The target was replication factor A protein 3 from Pezizomycotina fungi, the small subunit of a complex that binds single-stranded DNA. The site addressed by the binder, a nanobody, was a largely hydrophobic helical face near the target's C-terminus, together with neighbouring loops and strands.

Target sequence: MSEATPRILASHLEQFSHRSVRIVGRVRQLRGETGTIDAGGQITCHLTRDTHWQLNHAFEIIGKVQQDLSVKVLASTDMGPEGNIDFSAVEAVVEATHRHHEIFYEKEQ

Starting nanobody: QVQLQESGGGLVQPGSSLRLSCAASGFTFDKALMHWVRQAPGKGPEWVSIISWDGDYKNYATSVKGRFSISRDNPSKTLYLQMNSLRPEDSAVYYCARITDEKEFLALVRGSYDYRGQGTQVTVSS

Predicted starting complex, target first:
């Protein structure tokens, strides 16, 4: 719809503080209710007890960017082992979409 | 509706150059992200390069960075790929593609790309 959930990389977190976002990345660390996903940089994520991440898998997450630039995970989907996805391509395309928000996302950015 | 026509491929020796073209119609070209994908026999699609709608942002797969240059001419609705210092591993059918929405983005992520043109064959062999 007109307010699609924007797809971001780590470099975009500050611009999207307090907003819901989509991130495709690789799970690198899990410790209790906190995890780290790599999407053009490391992103600290706050998990819920319903979040079932697997190390070194690709995940698409929907989460809310916090004031401290961590992400509260609202939903996640396992996309399989990280080797199934060309992350350099994904990161390049996501970066390019932020040069053209009016094509994919609404303005204000 | 959407039409993309690739051309400019050929059989060349290693170290040669080629310039690929992609003629576009059926959509607003100057508001689309454009990229090149290549596919060798028996392999999945490999992303090569992307260019933003105004040409301001360009990026390349590590395997071609420094050798390939992407460009576009919005008035003529044409996308280009200048390929220098070609190697045998660059041999593939090259396709151009657009990304305008989430469906097209996810196709790239999953490698399940639906090509809209016939592609152009590049064969690099001694």
């Amino acid at each position: 719809m007109s307010e699609a959930t924007p797809r971001i990389l780590a470099s975009h977190l500050e611009q999207f503080s307090h907003r819901s976002v989509r991130i495709v990345g690789r799970v690198r660390q899990l410790r209790g209710e906190t995890g780290t996903i790599d999407a053009g940089g490391q992103i600290t994520c706050h998990l819920t007890r319903d979040t079932h991440w697997q190390l070194n898998h690709a995940f698409e997450i929907i989460g809310k960017v916090q004031q401290d630039l961590s992400v509260k995970v609202l939903a996640s989907t396992d996309m399989g082992p990280e080797g199934n996805i060309d992350f350099s391509a994904v990161e390049a395309v996501v970066e390019a979409t932020h040069r053209h928000h009016e094509i994919f996302y609404e303005k204000e950015q | 509706q959407v039409q993309l026509q690739e051309s400019g491929g050929g059989l060349v020796q290693p170290g040669s150059s080629l310039r690929l073209s992609c003629a576009a119609s059926g959509f607003t070209f100057d508001k689309a992200l454009m990229h090149w994908v290549r596919q060798a026999p028996g392999k999945g699609p490999e992303w090569v390069s992307i260019i933003s709608w105004d040409g301001d942002y360009k990026n390349y797969a590590t395997s071609v960075k420094g050798r390939f240059s992407i460009s576009r001419d919005n008035p003529s609705k044409t996308l280009y790929l200048q390929m220098n210092s070609l190697r045998p591993e660059d041999s593939a059918v090259y396709y151009c593609a657009r990304i305008t929405d989430e469906k097209e983005f996810l196709a790239l992520v999953r490698g399940s790309y639906d090509y809209r043109g016939q592609g152009t064959q590049v064969t690099v062999s001694s």

Every structure and change in binding described here came from a computer prediction, so each is a plausible estimate and none is a measurement. Residues are numbered sequentially along each chain, without an antibody numbering scheme.

In the starting model, target Val93 lay at the centre of the interface, surrounded by binder Ile50 of CDR2 and Ile99, Phe105 and Leu108 of CDR3. On one side, binder Val109 rested against target Ile85 and Val90, and framework Trp47 covered target Ala89 and Ala92. On the other, binder Leu33, Trp53 and Tyr57 met the stretch from target Glu95 to His100. Each trial applied its replacements to the best nanobody so far, called the template, and was compared with it.

Trial 1, Lys31Asp+Trp53Glu, was predicted to leave affinity about the same. Position 31 in CDR1 had no stable contact with either side chain. In CDR2, Trp53 had lain against target His100 and hydrogen-bonded to it, whereas the glutamate touched target Ile103. Binder Leu33 also lost contact with target Thr97 and His100. That these losses cost so little suggested that this edge of the interface was forgiving. The template was unchanged.

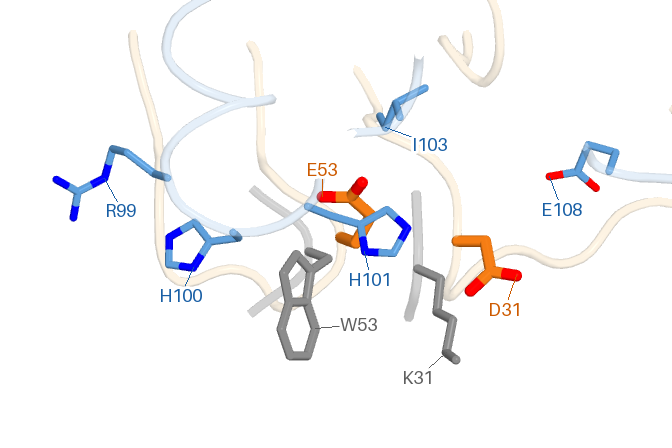
Lys31Asp+Trp53Glu is shown near target His100 and Ile103, with old side chains in gray, new ones in orange and target residues in blue. Dashes in these pictures mark polar contacts in a single prediction; the text follows the consensus of the predictions, so the two can differ.

In trial 2, Glu102Asp in CDR3 was expected to enhance affinity. Both acids formed a salt bridge with target Arg7, but aspartate is shorter by one methylene group. Further along the loop, binder Val109 gained a backbone-to-backbone hydrogen bond with target Asp86 and a contact with Ala89, while binder Leu108 lost touch with target Val93. The shorter side chain may have let the loop settle more favorably while preserving the charge pair. This variant became the template.

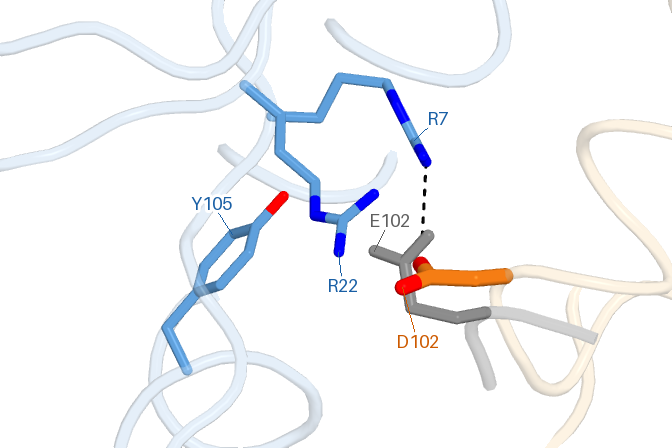
Glu102Asp is shown with target Arg7, Arg22 and Tyr105.

With Val109Phe, trial 3 was predicted to bind far worse. The valine had fitted against target Ile85, Ala89 and Val90. The phenyl ring reached further, to target Val24 and Met79, but the Ala89 contact and the backbone hydrogen bond to Asp86 disappeared. Its bulk probably displaced the CDR3 backbone, a cost that the added hydrophobic contact did not repay. Valine stayed.

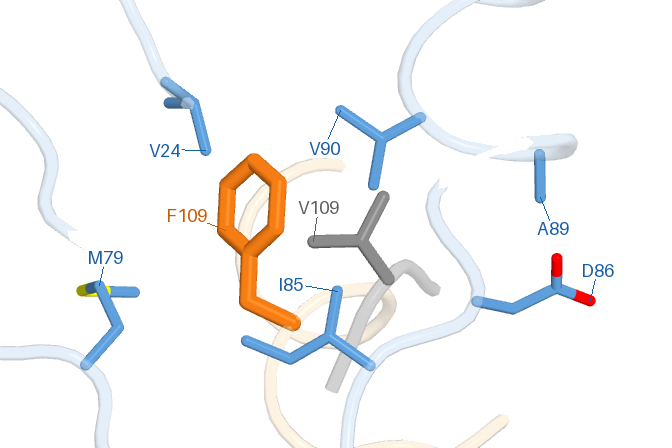
Val109Phe is shown among target Val24, Met79, Ile85, Asp86 and Val90.

Trial 4 introduced Gly111Arg, and the nanobody was predicted to bind better. The glycine, also in CDR3, had made no lasting contact. Arginine lay along target Asp86 and hydrogen-bonded to the backbone of target Gly83. A long, positively charged hydrogen-bond donor suits an acidic loop with accessible backbone carbonyls, which likely explained the gain. Arg111 was carried forward.

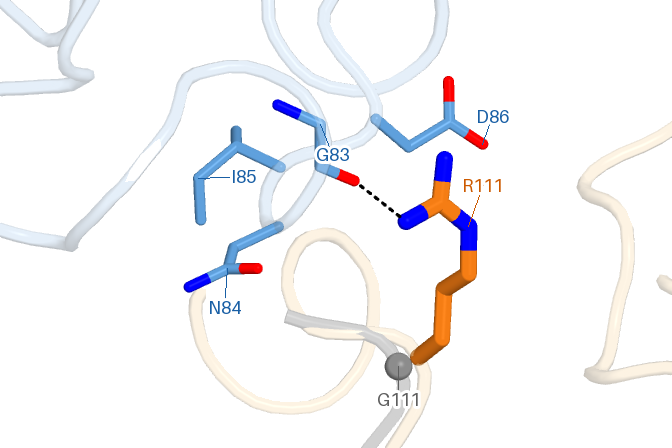
Gly111Arg is shown beside target Gly83, Asn84, Ile85 and Asp86.

Val109Thr, in trial 5, was expected to reduce affinity sharply. Threonine kept only the contact with target Val90, losing Ile85, Ala89 and the backbone hydrogen bond to Asp86. It has nearly the shape of valine, with a hydroxyl in place of a methyl group, so the likely problem was a polar group in hydrophobic surroundings. The replacement was dropped.

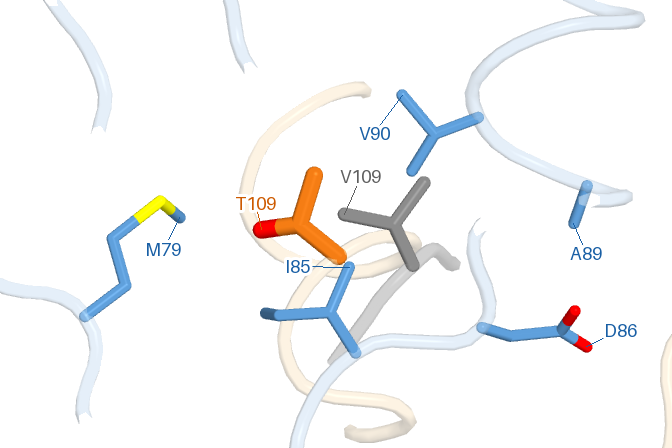
Val109Thr is shown with target Ile85, Asp86, Ala89 and Val90.

Trial 6 combined Asp54Ser+Leu108Phe and was predicted to bind better. Position 54 in CDR2 made no stable contact before or after. In CDR3, Leu108 had touched only target Ala89, while phenylalanine spanned both Ala89 and Val93. Binder Trp47 also gained hydrogen bonds to target Asp86 and Ser88, and binder Arg111 formed a salt bridge with that same aspartate. Fuller coverage of the helix by the ring was a plausible cause, although the two replacements were not tested separately. Both entered the template.

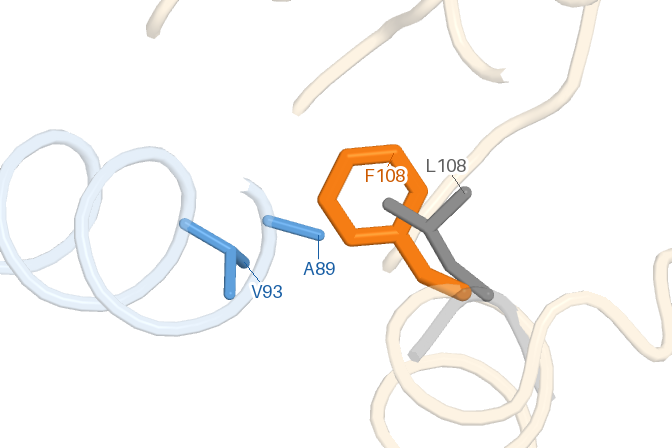
Leu108Phe is shown against target Ala89 and Val93.

Predicted affinity hardly moved with Ser54Asn in trial 7. Serine had no persistent partner, and asparagine only grazed target His100. The position seemed too peripheral for the choice between these small polar residues to matter, and Ser54 remained.

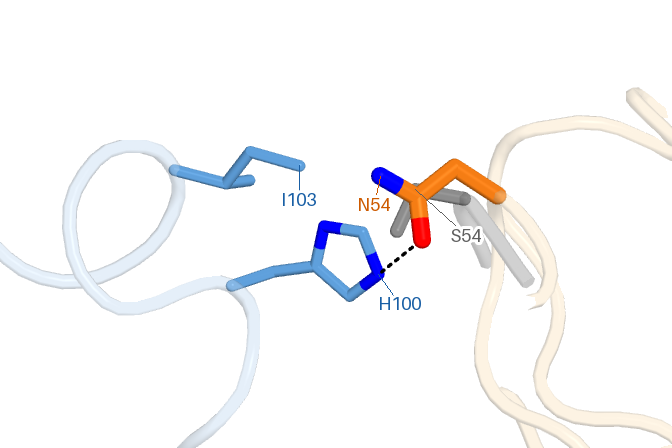
Ser54Asn is shown near target His100 and Ile103.

In trial 8, Asn59Arg in CDR2 was expected to reduce affinity greatly. Either residue touched target Ala92, but with arginine present, binder Trp47 lost its hydrogen bonds to target Asp86 and Ser88 and no longer rested on the serine. New contacts elsewhere, including a hydrogen bond from binder Ser54 to target His100, did not compensate. The long, charged side chain may have disturbed the neighbouring tryptophan. The template kept Asn59.

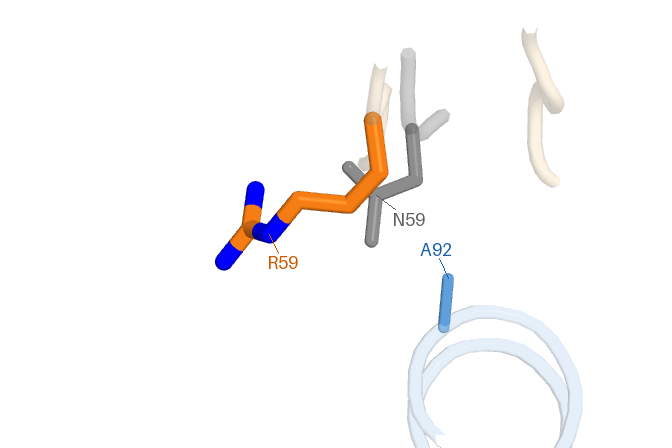
Asn59Arg is shown with target Ala92.

The Phe108Ile variant of trial 9 was predicted to bind worse. Isoleucine still reached target Ala89 and Val93, but the hydrogen bond between binder Trp47 and target Asp86 was lost. A smaller, branched side chain probably filled this space less well than a flat ring, even though it touched the same residues. Phe108 was retained.

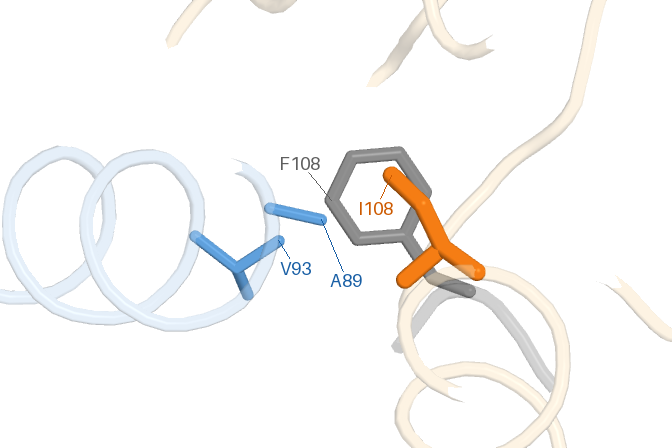
Phe108Ile is shown against target Ala89 and Val93.

Trial 10 tested Ile50Val, which was expected to reduce affinity substantially. Isoleucine had contacted the central target Val93, whereas valine touched Ala96 instead. Binder His35 now met target Val93, but binder Trp47 lost its hydrogen bonds and binder Asn59 parted from target Ala92. Removing a single carbon from the core apparently rearranged the packing around it. Ile50 stayed.

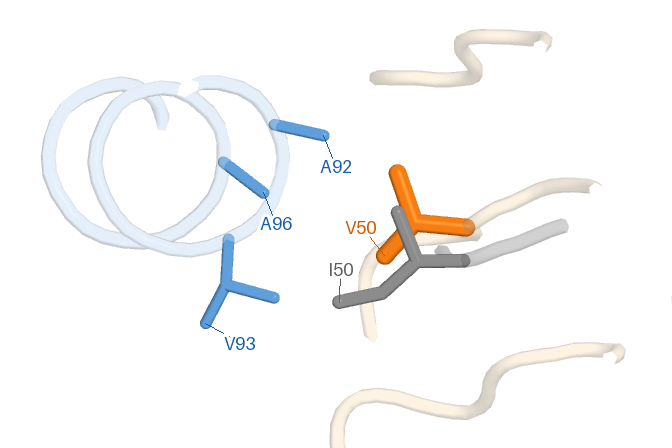
Ile50Val is shown with target Ala92, Val93 and Ala96.

Trp53Leu, in trial 11, was predicted to bind about as well as the template. Tryptophan had leaned on target His100, and leucine had no stable contact at all. As in trial 1, the large ring appeared dispensable, but removing it brought no advantage and the template stood.

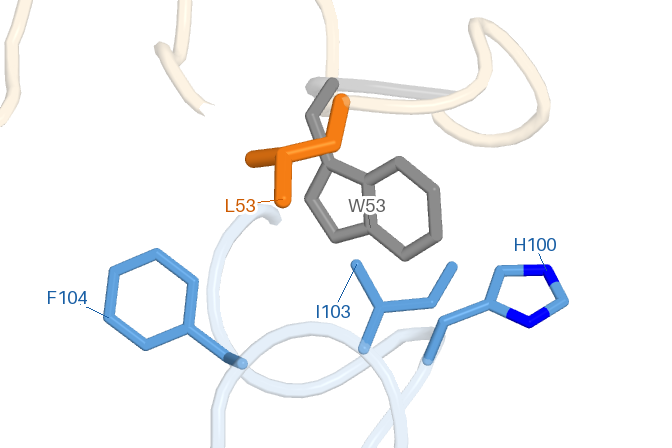
Trp53Leu is shown near target His100, Ile103 and Phe104.

Far worse binding was predicted for Trp53Phe+Asp101Phe in trial 12. Phe53 kept the contact with target His100 and added Ile103 and Phe104. In CDR3, Asp101 had only brushed target Met1, while Phe101 lay against target Glu3 and Pro6 and made a backbone hydrogen bond to Arg7. These added contacts did not explain the outcome. The earlier tolerance at position 53 cast some suspicion on Asp101Phe, but neither replacement was isolated, and neither was kept.

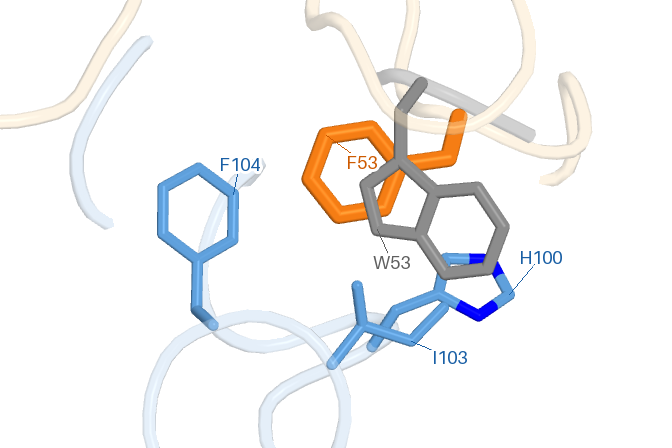
Trp53Phe is shown with target His100, Ile103 and Phe104.

In trial 13, Arg110Gln left the expected affinity essentially unchanged. This CDR3 arginine had skimmed target Met79, Asn84 and Ile85, and glutamine settled against Ile85. A positive charge seemed unnecessary here, though with nothing gained the template kept Arg110.

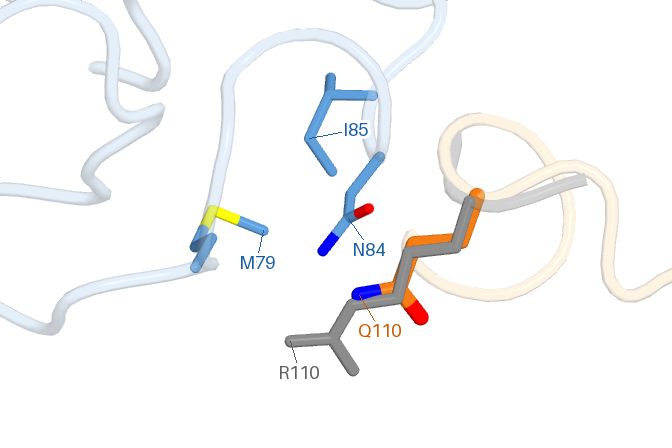
Arg110Gln is shown beside target Met79, Asn84 and Ile85.

Trial 14, Ile50Leu+Leu106Ile, was predicted to bind much worse. Leu50 touched target Ala92 as well as Val93. Position 106 in CDR3 stayed marginal, adding faint contacts with target Arg7 and Glu60 to the one with Met79. The nanobody shifted on the target, and its Trp47 lost the hydrogen bonds to target Asp86 and Ser88. Altered branching at position 50 could have caused this, in keeping with trial 10, but a role for position 106 could not be excluded. The pair was discarded.

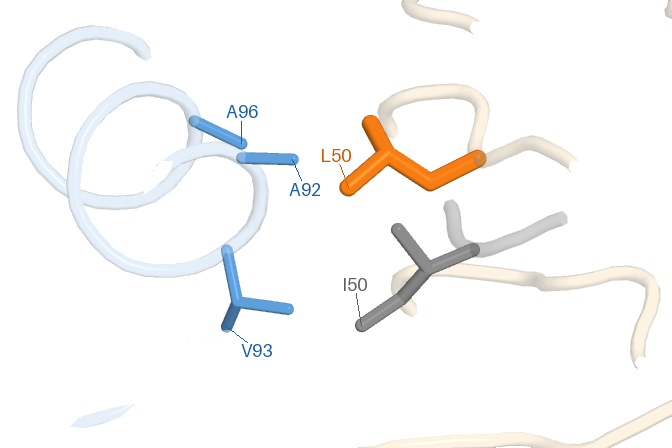
Ile50Leu is shown with target Ala92, Val93 and Ala96.

Leu33Glu+Ile99Leu, in trial 15, was expected to reduce affinity markedly. Leu33 in CDR1 had rested on target Ala96, whereas glutamate made only glancing contact with Thr97 and His100. Leu99 in CDR3 preserved the contact with target Val93. The binding pose moved, and binder Trp47 again lost its hydrogen bonds. A charge at a hydrophobic contact, a changed shape in the core, or both may have been responsible. Neither replacement was adopted.

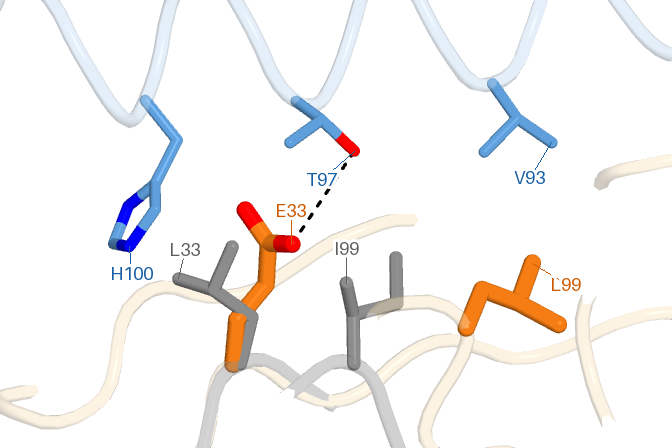
Leu33Glu+Ile99Leu is shown with target Val93, Thr97 and His100, with the old binder superimposed on the new pose.

With Val109Ile, trial 16 was predicted to bind about equally well. Isoleucine preserved the contacts with target Ile85, Ala89 and Val90 and the backbone hydrogen bond to Asp86. There was apparently room for an extra carbon in a side chain that, like valine, was nonpolar and branched near the backbone. Valine remained in the template.

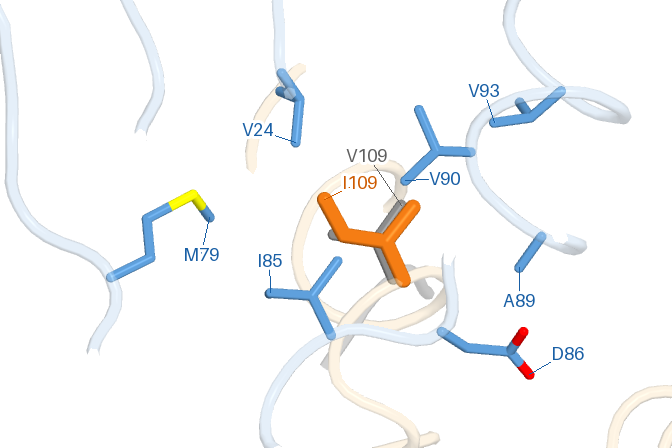
Val109Ile is shown among target Ile85, Asp86, Ala89 and Val90.

In trial 17, Phe108Met+Val109Trp was expected to reduce affinity by a wide margin. Methionine still touched target Ala89 and Val93. Tryptophan reached target Met79 but gave up Ala89 and the backbone hydrogen bond to Asp86, and the hydrogen bonds of binder Trp47 also vanished. The resemblance to Val109Phe suggested excess bulk at position 109, although losing the ring at 108 may have contributed. The template was left as it was.

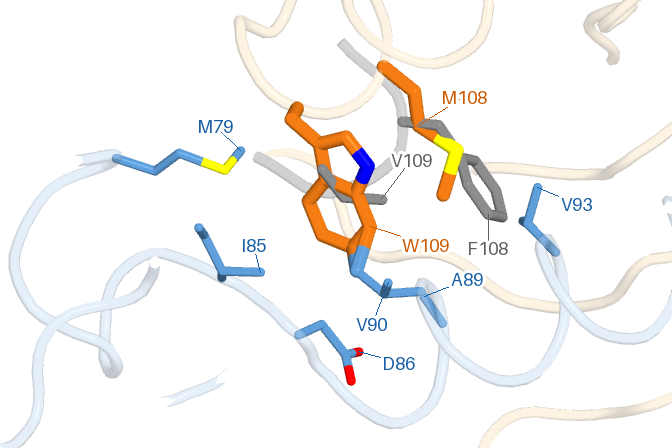
Phe108Met+Val109Trp is shown with target Met79, Ile85, Asp86, Ala89, Val90 and Val93.

The best design overall was the template established in trial 6. It carried Asp54Ser+Glu102Asp+Leu108Phe+Gly111Arg, had a confidently modelled interface, and was predicted to bind far better than the starting nanobody.

Final nanobody: QVQLQESGGGLVQPGSSLRLSCAASGFTFDKALMHWVRQAPGKGPEWVSIISWSGDYKNYATSVKGRFSISRDNPSKTLYLQMNSLRPEDSAVYYCARITDDKEFLAFVRRSYDYRGQGTQVTVSS

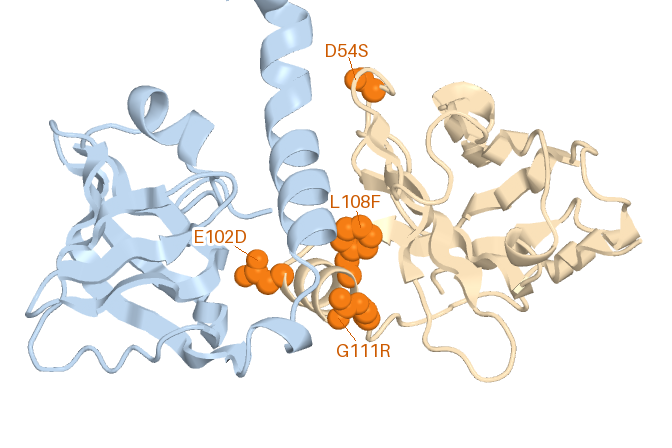
The whole final complex is shown with the target in pale blue, the binder in pale orange and the side chains that differ from the start as orange spheres.

For this target, the predictions favored a closely fitted hydrophobic core around target Ala89, Val90 and Val93. In the binder, that meant isoleucine at 50, phenylalanine at 108 and valine or isoleucine at 109, with Ile99 and Phe105 completing the cluster and Leu33 covering target Ala96. Polar anchors flanked this core. A short acid at binder position 102 paired with target Arg7 and Arg22, while target Asp86 was held by binder Trp47, Arg111 and the backbone of residue 109. Binder positions 31, 53, 54 and 110 each accepted some change with little predicted effect.

The predictions disfavored a polar or bulky aromatic side chain at binder position 109, a shorter one at 50, arginine at 59 and loss of the ring at 108. Many of the poorer variants gained contacts while losing the hydrogen bonds to target Asp86 or Ser88, so the modelled results favored preserving those bonds and the fit of the core over simply touching more of the target.